# Substitutions in a minibinder against a tetratricopeptide repeat protein

The target is a tetratricopeptide repeat protein from the Alteromonas/Salinimonas group.

Target sequence: MMKSPALDPKHKQWLQVNPEIARKQRAELHNLAQQYQQAGQPEEAIIQAEKALDTAHAVIVALRNPQTSAQTISEDFIAYAALTIYLASRYAEADRQPAADALYEQNQQQLMALTPLYASEPELATLIHSVVQGLAKQPPANTVPGAAGLH

Starting binder sequence: MSDDDDDDDDDEAKEEAMEELRKAFKKMLDEAKKASKSGGGGDDEAAVYLFFVLVKYYYLAISALA

A model of the two together, with the target as the first chain:
Amino acid sequence: MMKSPALDPKHKQWLQVNPEIARKQRAELHNLAQQYQQAGQPEEAIIQAEKALDTAHAVIVALRNPQTSAQTISEDFIAYAALTIYLASRYAEADRQPAADALYEQNQQQLMALTPLYASEPELATLIHSVVQGLAKQPPANTVPGAAGLH
Amino acid sequence: MSDDDDDDDDDEAKEEAMEELRKAFKKMLDEAKKASKSGGGGDDEAAVYLFFVLVKYYYLAISALA
């Protein structure tokens, strides 16, 4: 449709059933995107961030394992949101603001679709609500890392 | 830098840093749990504040991988 998928669909399905590997890949690709950005290679940073975000999406849509702690699930949603903000900032800096805007809208919709699965876990439902509200602000990446100072 | 990277203990140090950040993350999630049990406060500013704090901790964890 709009773009080629960032991950091969069969690989994404495999990551959904291997979430520990997916979490490691998510973090490594996010860090790699940051390295490309620092090296002045913004097109490569976008490619890796798109893969990282699609990996993070595979984790949050995966079939729930009841052994997974609430902390780990919360980290998964925060990682998805952090990558949304990061990639949207990469799009905006590349003069692709419509892509950034679409990403925020689409990823808010994904999170809202997942929220009912957590109706019996109020702390997680509250966290997902916080994530949706935060993404609705469309924050630039520089408002998230300690640039604002104190909280 | 005085640490001697012989590759045997780099992963252990990174795991310890990640564990400390996970502990901080857990403490902040516990504060969110208390806020959700208060129920009807309805203050979207508090929800957004918590979101930014958690994302800040996550970015710190990602940077520690470098």

All structures and outcomes here are computed predictions, and none has been tested by experiment.

## The second helix and the binder's tail

Q: How does the starting binder respond to Ala47Ile, Lys56Tyr and Tyr59Asn, all in its second helix?

A: The variant ranks better and becomes the running best. Lys56 only grazes target Val144, whereas the broad ring of Tyr56 lies against target Val144 and Pro145, a plausible nonpolar gain. Ile47 keeps alanine's contact with target Ser130. Asn59 gives up most of tyrosine's packing and its hydrogen bond to the backbone of target Ala82, and binder Arg22 loses its salt bridge to target Glu75. All three substitutions carry forward, though none can be credited alone.

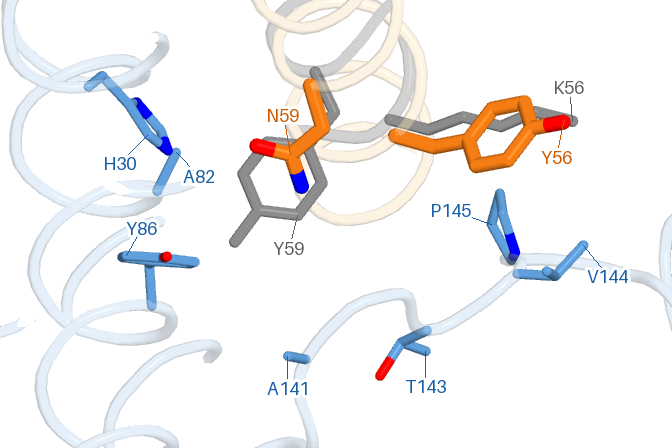
Tyr59Asn and Lys56Tyr, with old side chains gray, new ones orange and target residues, including His30, Ala82, Val144 and Pro145, blue. Each close-up shows one of several predicted models, with close polar atoms joined by dashes; the text follows the consensus of the predictions, so the two can differ.

Q: What follows from Ile62Val, near the end of the second helix?

A: The ranking is about the same, so Ile62 stays. Valine, one carbon smaller, no longer reaches target Ala27, but it still meets target His30 and Asn31 and keeps the backbone hydrogen bond to the latter. The extra carbon seems to matter little.

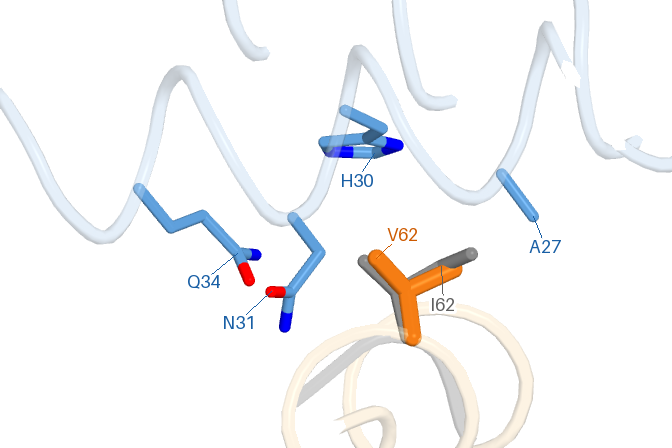
Ile62Val beside target Ala27, His30, Asn31 and Gln34.

Q: How do Asp44Phe and Tyr58Arg in the second helix fare with Leu65Val in the tail?

A: The calculation strongly disfavors them and cannot place the binder reliably. In the running best, Tyr58 covers target Ile78, Ala79 and Ala82, Leu65 meets target Ala27 and Asn31, and Asp44 hardly reaches the target. Putting charged arginine on that nonpolar patch is a likely cause, but it is not tested alone.

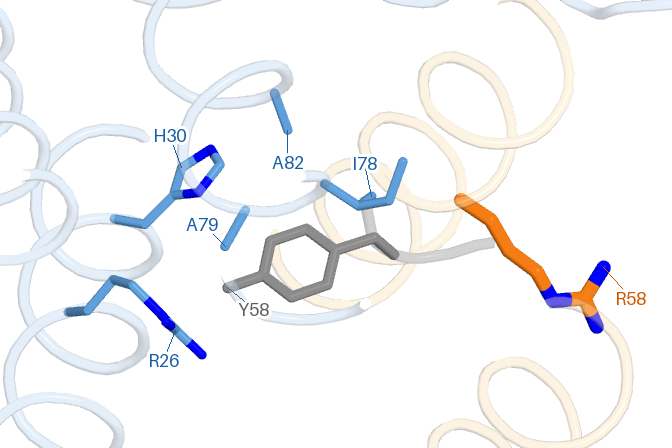
Tyr58Arg laid onto the earlier design's pose, near target His30, Ile78, Ala79 and Ala82.

## The middle of the two helices

Q: What is the effect of Ala32Val in the first helix with Phe52Tyr and Leu54Asp in the second?

A: This variant ranks far worse, and its position on the target is uncertain. Beforehand, Ala32 sits against target Glu123 and Thr126, Phe52 against target Lys137 and Pro139, and Leu54 against target Ile78. Burying aspartate beside an isoleucine would strip water from a charge without offering it a partner, which may explain the result.

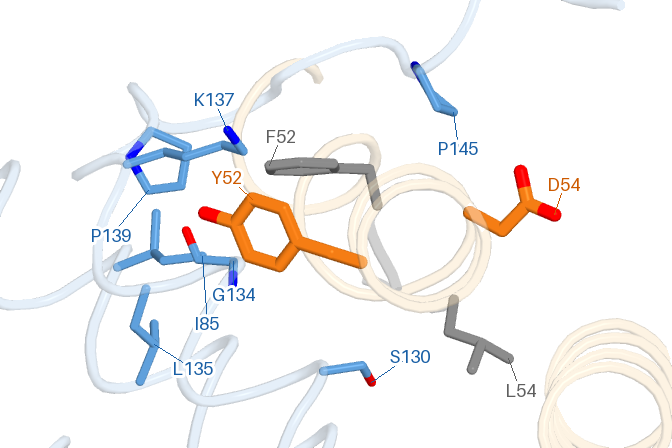
Phe52Tyr and Leu54Asp laid onto the earlier design's pose, with target Ile85, Gly134, Lys137 and Pro139.

Q: What does Met28Phe, in the first helix, do alone?

A: It is predicted to stabilize the complex and joins the running best. Methionine touches target Leu127, while phenylalanine reaches target Ile78 and Ser130; its rigid ring probably fills the space between these target helices more fully. Elsewhere, binder Asp44 gains a hydrogen bond to target Gln133, and binder Tyr58 trades target Ile78 for His30.

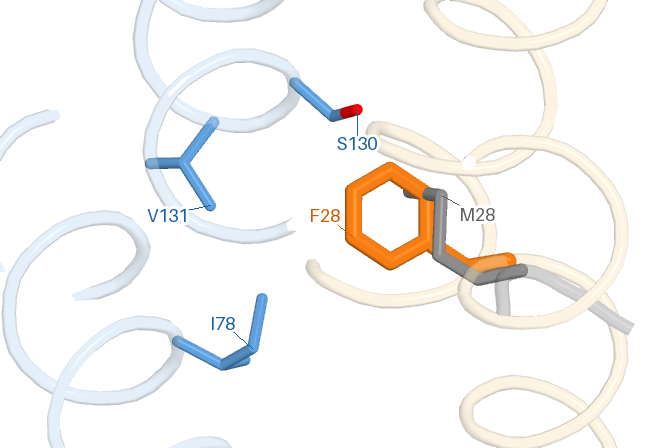
Met28Phe, with the old binder laid onto the new pose, near target Ile78, Ser130 and Val131.

Q: Where does Phe51Val, in the middle of the second helix, leave the design?

A: It is less likely to bind, by the model, so Phe51 stays. The ring nestles among target Ala81, Ile85, Val131 and Gly134, whereas valine reaches only target Ser130 and Val131. The binder shifts, and its Phe25 and Phe28 come away from target Ile78, suggesting that the ring helps seat both helices in this design.

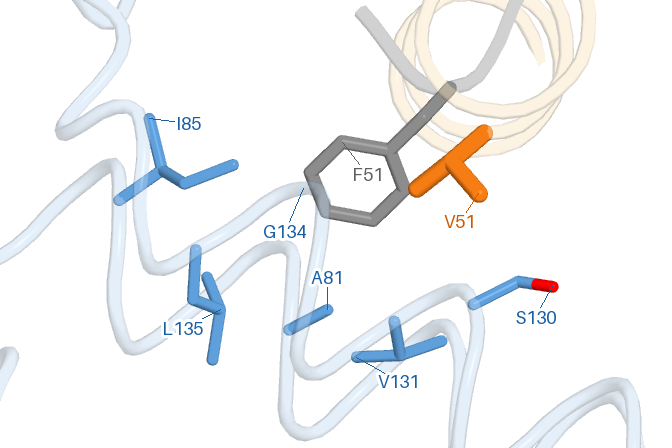
Phe51Val among target Ala81, Ile85, Ser130, Val131 and Gly134.

Q: What happens when Phe28Ile, Phe51His and Leu54Gln come together?

A: They rank far worse, with no dependable model of the complex. All three original residues meet nonpolar target side chains: Phe28 and Leu54 touch target Ile78, and Phe51 fills the pocket by target Ile85 and Val131. Polar histidine and glutamine probably suit these surfaces poorly, though losing the ring at binder position 28 may also count.

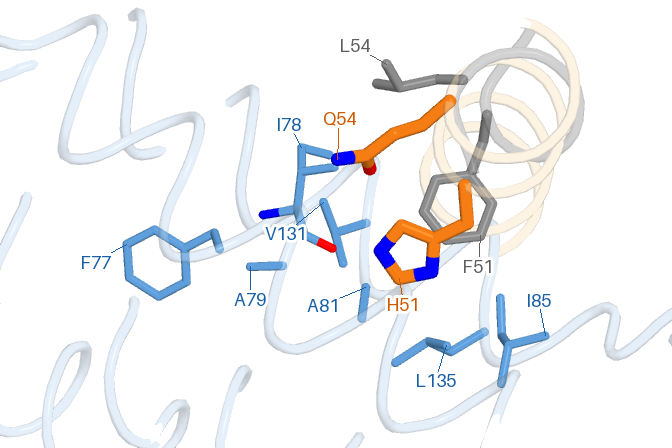
Phe51His and Leu54Gln laid onto the earlier design's pose, with target Ile78, Ala81, Ile85 and Val131.

## The rims and the central pocket

Q: How does the second helix take Tyr49Trp, Asn59Tyr and Ser63His?

A: The set is predicted to destabilize the complex greatly. Asn59 now hydrogen bonds to target His30, and both it and Ser63 make backbone hydrogen bonds to target Gln34. Tyr59 instead leans on target His30 and Tyr86, while His63 and Trp49 only brush the target. The binder moves and its Phe28 loses contact, perhaps because this polar rim cannot accommodate the added bulk.

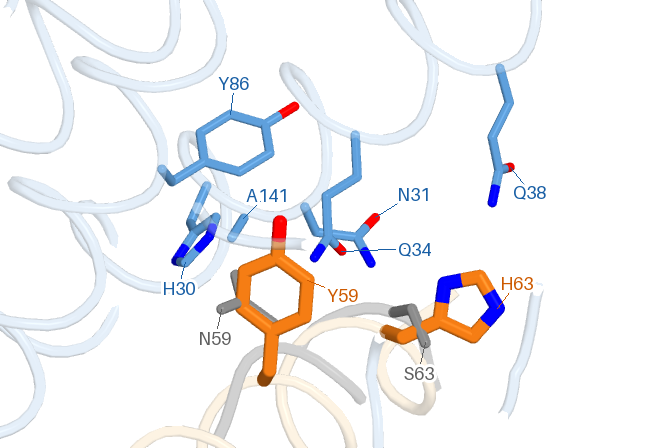
Asn59Tyr and Ser63His near target His30, Asn31, Gln34, Gln38 and Tyr86.

Q: What comes of Phe28Leu, Phe51Arg and Leu65Val?

A: By the model, the variant is far less likely to bind, and no trustworthy arrangement emerges. Binder positions 28 and 65 shrink but remain nonpolar, whereas arginine would bring a charge into the pocket lined by target Ala81, Ile85 and Val131. That makes Phe51Arg the main suspect on chemical grounds alone.

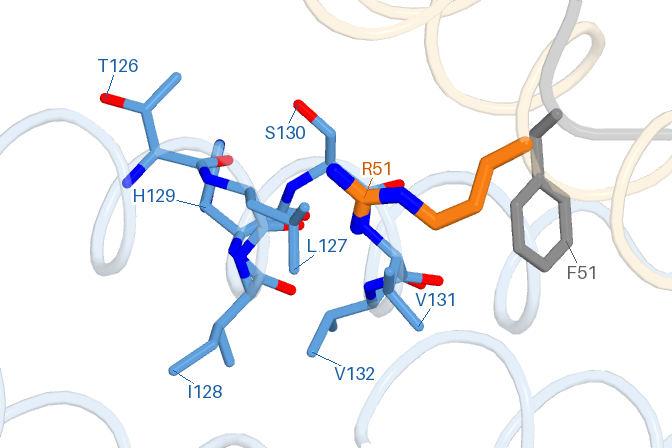
Phe51Arg laid onto the earlier design's pose, beside target residues Thr126 through Val132.

Q: How do Leu29Arg and Ser36Arg in the first helix fare with Ala46Glu in the second?

A: The calculation favors them, and all three enter the running best. Leu29 scarcely reaches target Gln71, but the longer, polar Arg29 hydrogen bonds to it. Arg36 rests on target Thr126 as serine does, and binder position 46 has no steady target contact before or after. Arginine may suit these edges because its charge can stay near water, but the individual contributions are unknown.

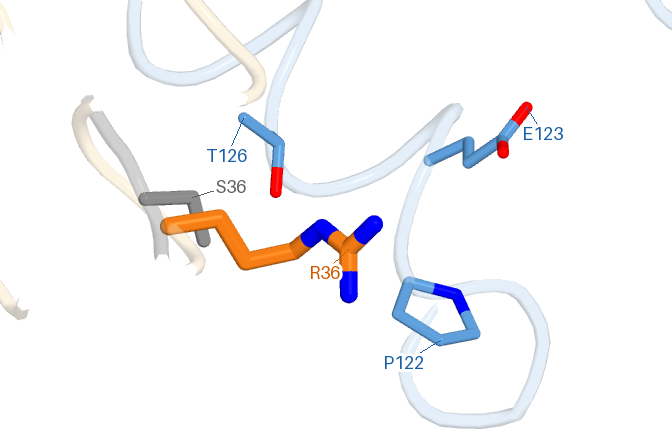
Ser36Arg beside target Pro122, Glu123 and Thr126.

## The aromatic face of the second helix

Q: What results from Met18Lys and Ala24Val in the first helix, together with Phe52Leu?

A: The variant ranks far worse. Phe52 spans target Ile85, Gln138 and Pro139, and leucine retains only the proline. Further along the binder, Tyr58 leaves target His30, and Asn59 loses its hydrogen bonds to target His30 and Gln34. Neither first-helix position touches the target steadily, before or after.

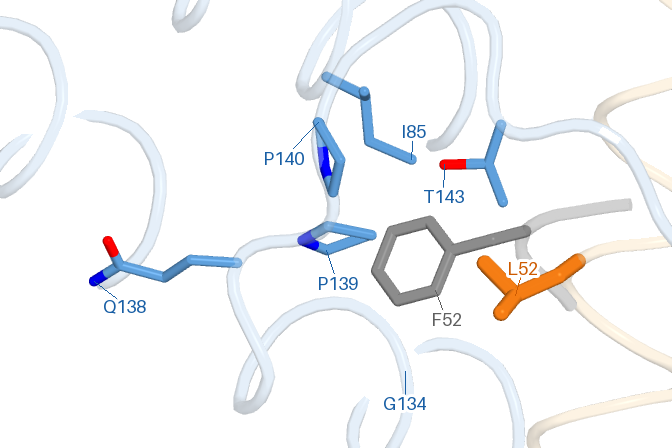
Phe52Leu near target Ile85, Gln138 and Pro139.

Q: How does Tyr58Trp alone compare with the running best?

A: It is strongly disfavored by the calculation. Tyrosine fits against target His30, Ile78, Ala79 and Ala82, but tryptophan holds no lasting contact. The binder shifts, and its Leu65 leaves target Asn31. Being aromatic is evidently not enough here; the double ring is probably too large or differently shaped than the site allows.

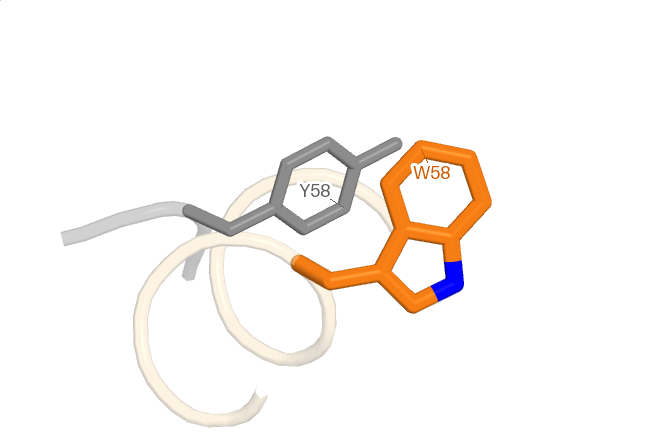
Tyr58Trp, with the old binder laid onto the new pose and no target residue close enough to be drawn.

Q: What does Phe52Leu do by itself?

A: It ranks worse, so Phe52 stays. Leucine again loses target Ile85 and Gln138, with the same losses at binder Tyr58 and Asn59, so the ring's reach appears useful. The larger drop with Met18Lys and Ala24Val suggests that one or both add a cost, which the contacts do not explain.

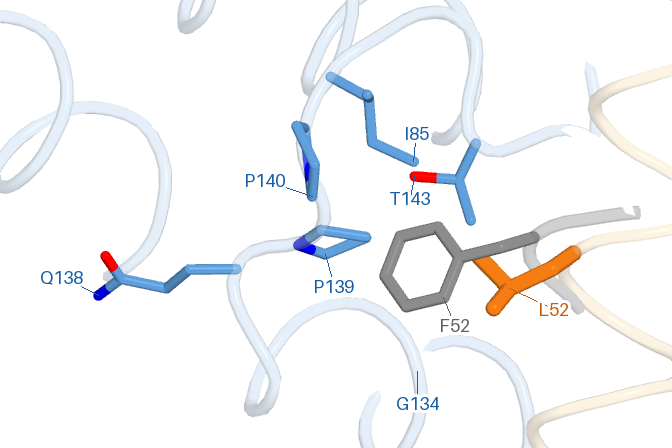
Phe52Leu with target Ile85, Gly134, Gln138 and Pro139.

Q: How does Phe51Val fare now that the binder carries Arg29, Arg36 and Glu46?

A: This time it ranks about the same, and Phe51 is retained. Valine again touches only target Ser130 and Val131, but the binder holds its place, and its Phe25, Phe28 and Arg29 gain contacts with target Gln71, Thr126 and Glu123, respectively. These may offset the emptier pocket. The cost of a substitution can thus depend on the rest of the binder.

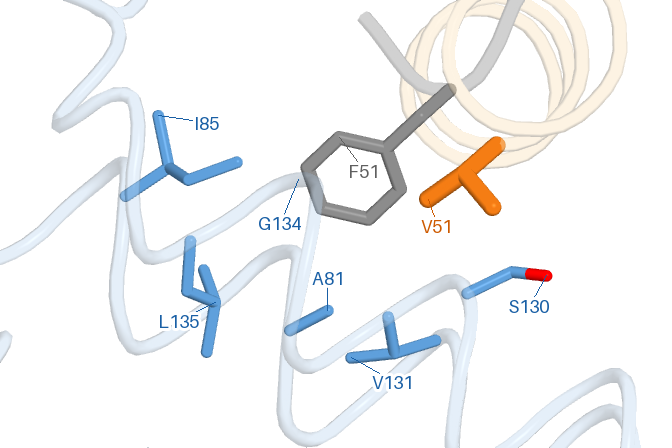
Phe51Val among target Ala81, Ile85, Ser130, Val131 and Leu135.

## Across the length of the interface

Q: What is predicted for Ile47Ser, Val48His and Asn59Tyr in the second helix?

A: They are expected to destabilize the complex severely, despite new hydrogen bonds. Ser47 bonds to target Ser130, where isoleucine packs, and His48 keeps valine's contact with target Lys137. Tyr59 exchanges asparagine's bonds for bonds to the backbone of target Ala82 and Tyr86. Meanwhile, binder Phe28, Arg36 and Asp44 lose target Val131, Thr126 and Gln133, respectively. These losses may outweigh the gains, but no single cause is isolated.

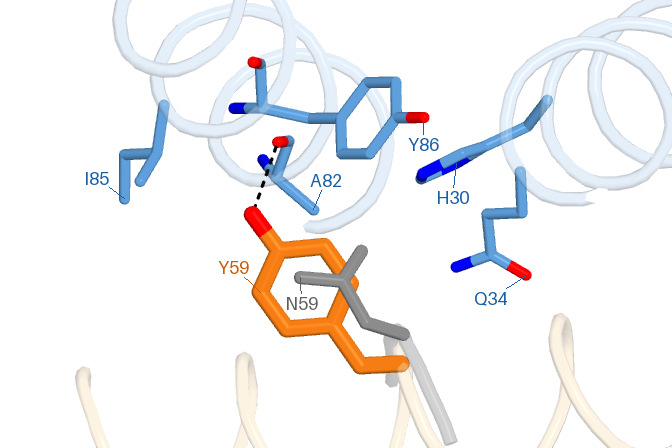
Asn59Tyr near target His30, Gln34, Ala82 and Tyr86.

Q: Where do Arg36Glu, Val48Leu and Leu65Phe, spread over both helices and the tail, place the design?

A: It ranks worse than the running best. Glu36 touches target Pro122 instead of Thr126, Leu48 stays on target Lys137, and Phe65 lies against target Ala27 and Glu28. Binder Asp44, Ile47 and Phe51 all lose contacts. Reversing the charge near target Glu123 could contribute, although this variant cannot establish that.

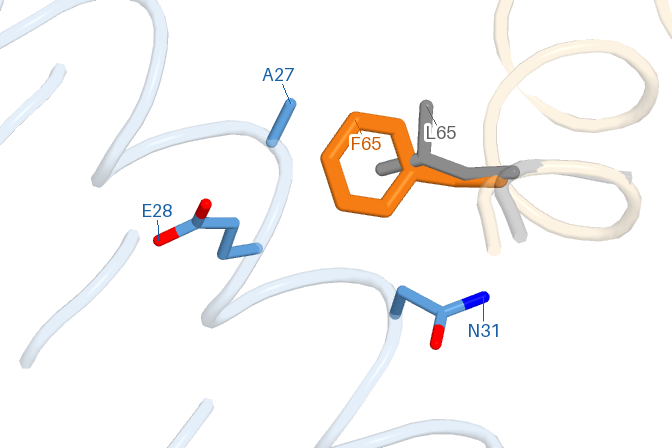
Leu65Phe beside target Ala27, Glu28 and Asn31.

Q: What does the model make of Arg36Tyr, Phe51Tyr and Leu65Val?

A: It finds the variant far less likely to bind and cannot settle on a placement. Tyrosine would add a hydroxyl to the nonpolar pocket that Phe51 occupies, a plausible penalty. However, every variant containing Leu65Val also fares badly, so shortening the side chain that meets target Ala27 and Asn31 may matter too, as may replacing Arg36.

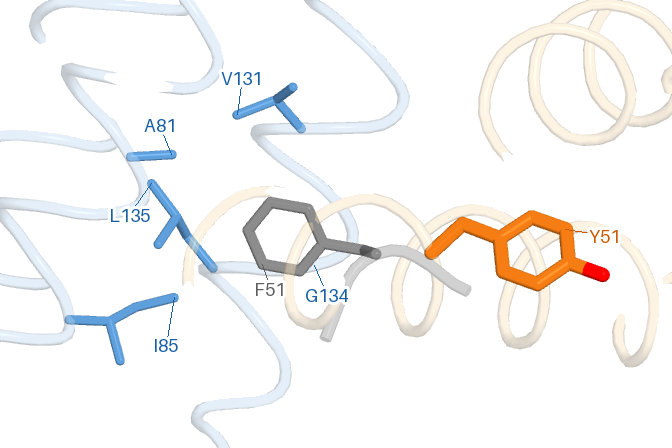
Phe51Tyr laid onto the earlier design's pose, among target Ala81, Ile85, Val131, Gly134 and Leu135.

Q: What follows from Ser63Gln, at the end of the second helix?

A: The calculation shows no clear preference, and Ser63 stays. Glutamine adds some packing against target Gln34 and keeps the backbone hydrogen bond to it, which apparently does not require serine.

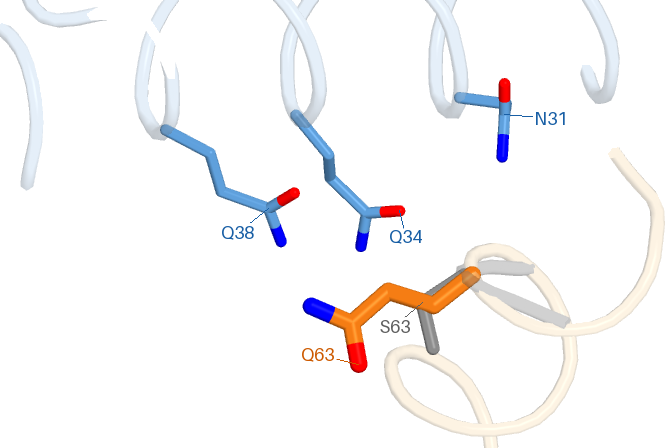
Ser63Gln beside target Asn31, Gln34 and Gln38.

Q: How does Val55Ile, in the middle of the second helix, compare?

A: It ranks about level, so Val55 stays. Both side chains rest on target Ala82 and Ile85, and isoleucine also reaches target Ala81. There seems to be room for another carbon, with no clear reward for adding it.

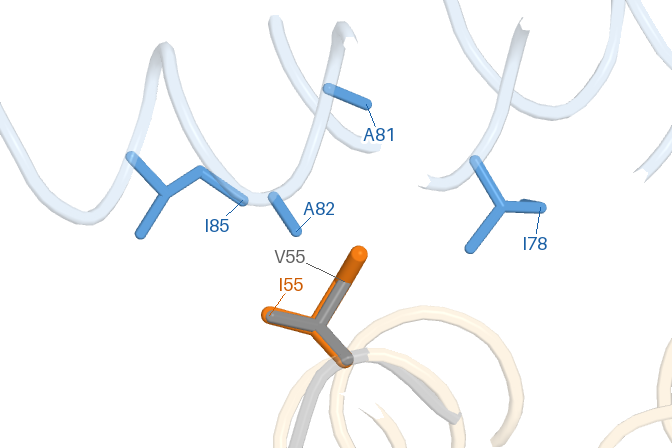
Val55Ile near target Ile78, Ala81, Ala82 and Ile85.

## The interface as a whole

The best design overall carries Met28Phe, Leu29Arg, Ser36Arg, Ala46Glu, Ala47Ile, Lys56Tyr and Tyr59Asn. It ranks far better than the start, and its interface is predicted with confidence.

Final binder sequence: MSDDDDDDDDDEAKEEAMEELRKAFKKFRDEAKKARKSGGGGDDEEIVYLFFVLVYYYNLAISALA

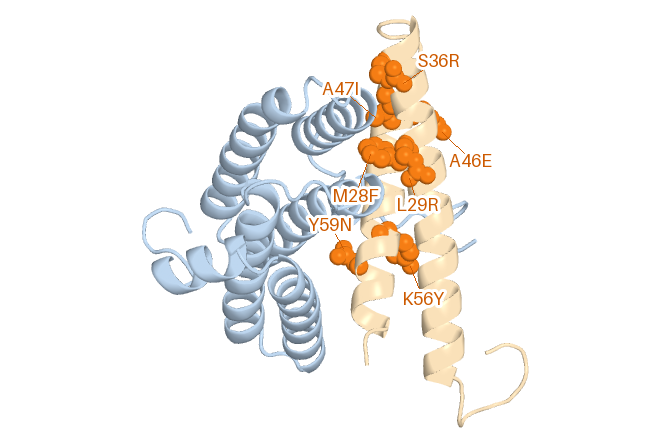
The whole final complex, with the target pale blue, the binder pale orange and side chains that differ from the start as orange spheres.

The predictions favor a nonpolar, largely aromatic binder face over target Ile78, Ala81, Ala82, Ile85 and Val131. In the binder, single substitutions support phenylalanine over methionine at 28, phenylalanine over leucine at 52, and tyrosine over tryptophan at 58. Phenylalanine is the safer choice at 51, where valine is tolerated in only one of two settings. Phe25, Leu54 and either valine or isoleucine at 55 complete this face, with Tyr56 beside it on target Val144.

At the edges, the favored design uses polar residues: binder Arg29, Lys33 and Asp44 pair with target Gln71, Glu123 and Gln133, respectively, Arg36 rests on target Thr126, and Asn59 bonds to target His30 and Gln34. None of these is tested alone. Binder positions 62 and 63 make backbone hydrogen bonds and accept valine and glutamine, respectively.

The predictions argue most directly against tryptophan at binder position 58 and leucine at 52. On the less certain evidence of combined substitutions, they also disfavor polar or charged side chains at 51 and 54, arginine at 58, and a return to tyrosine at 59.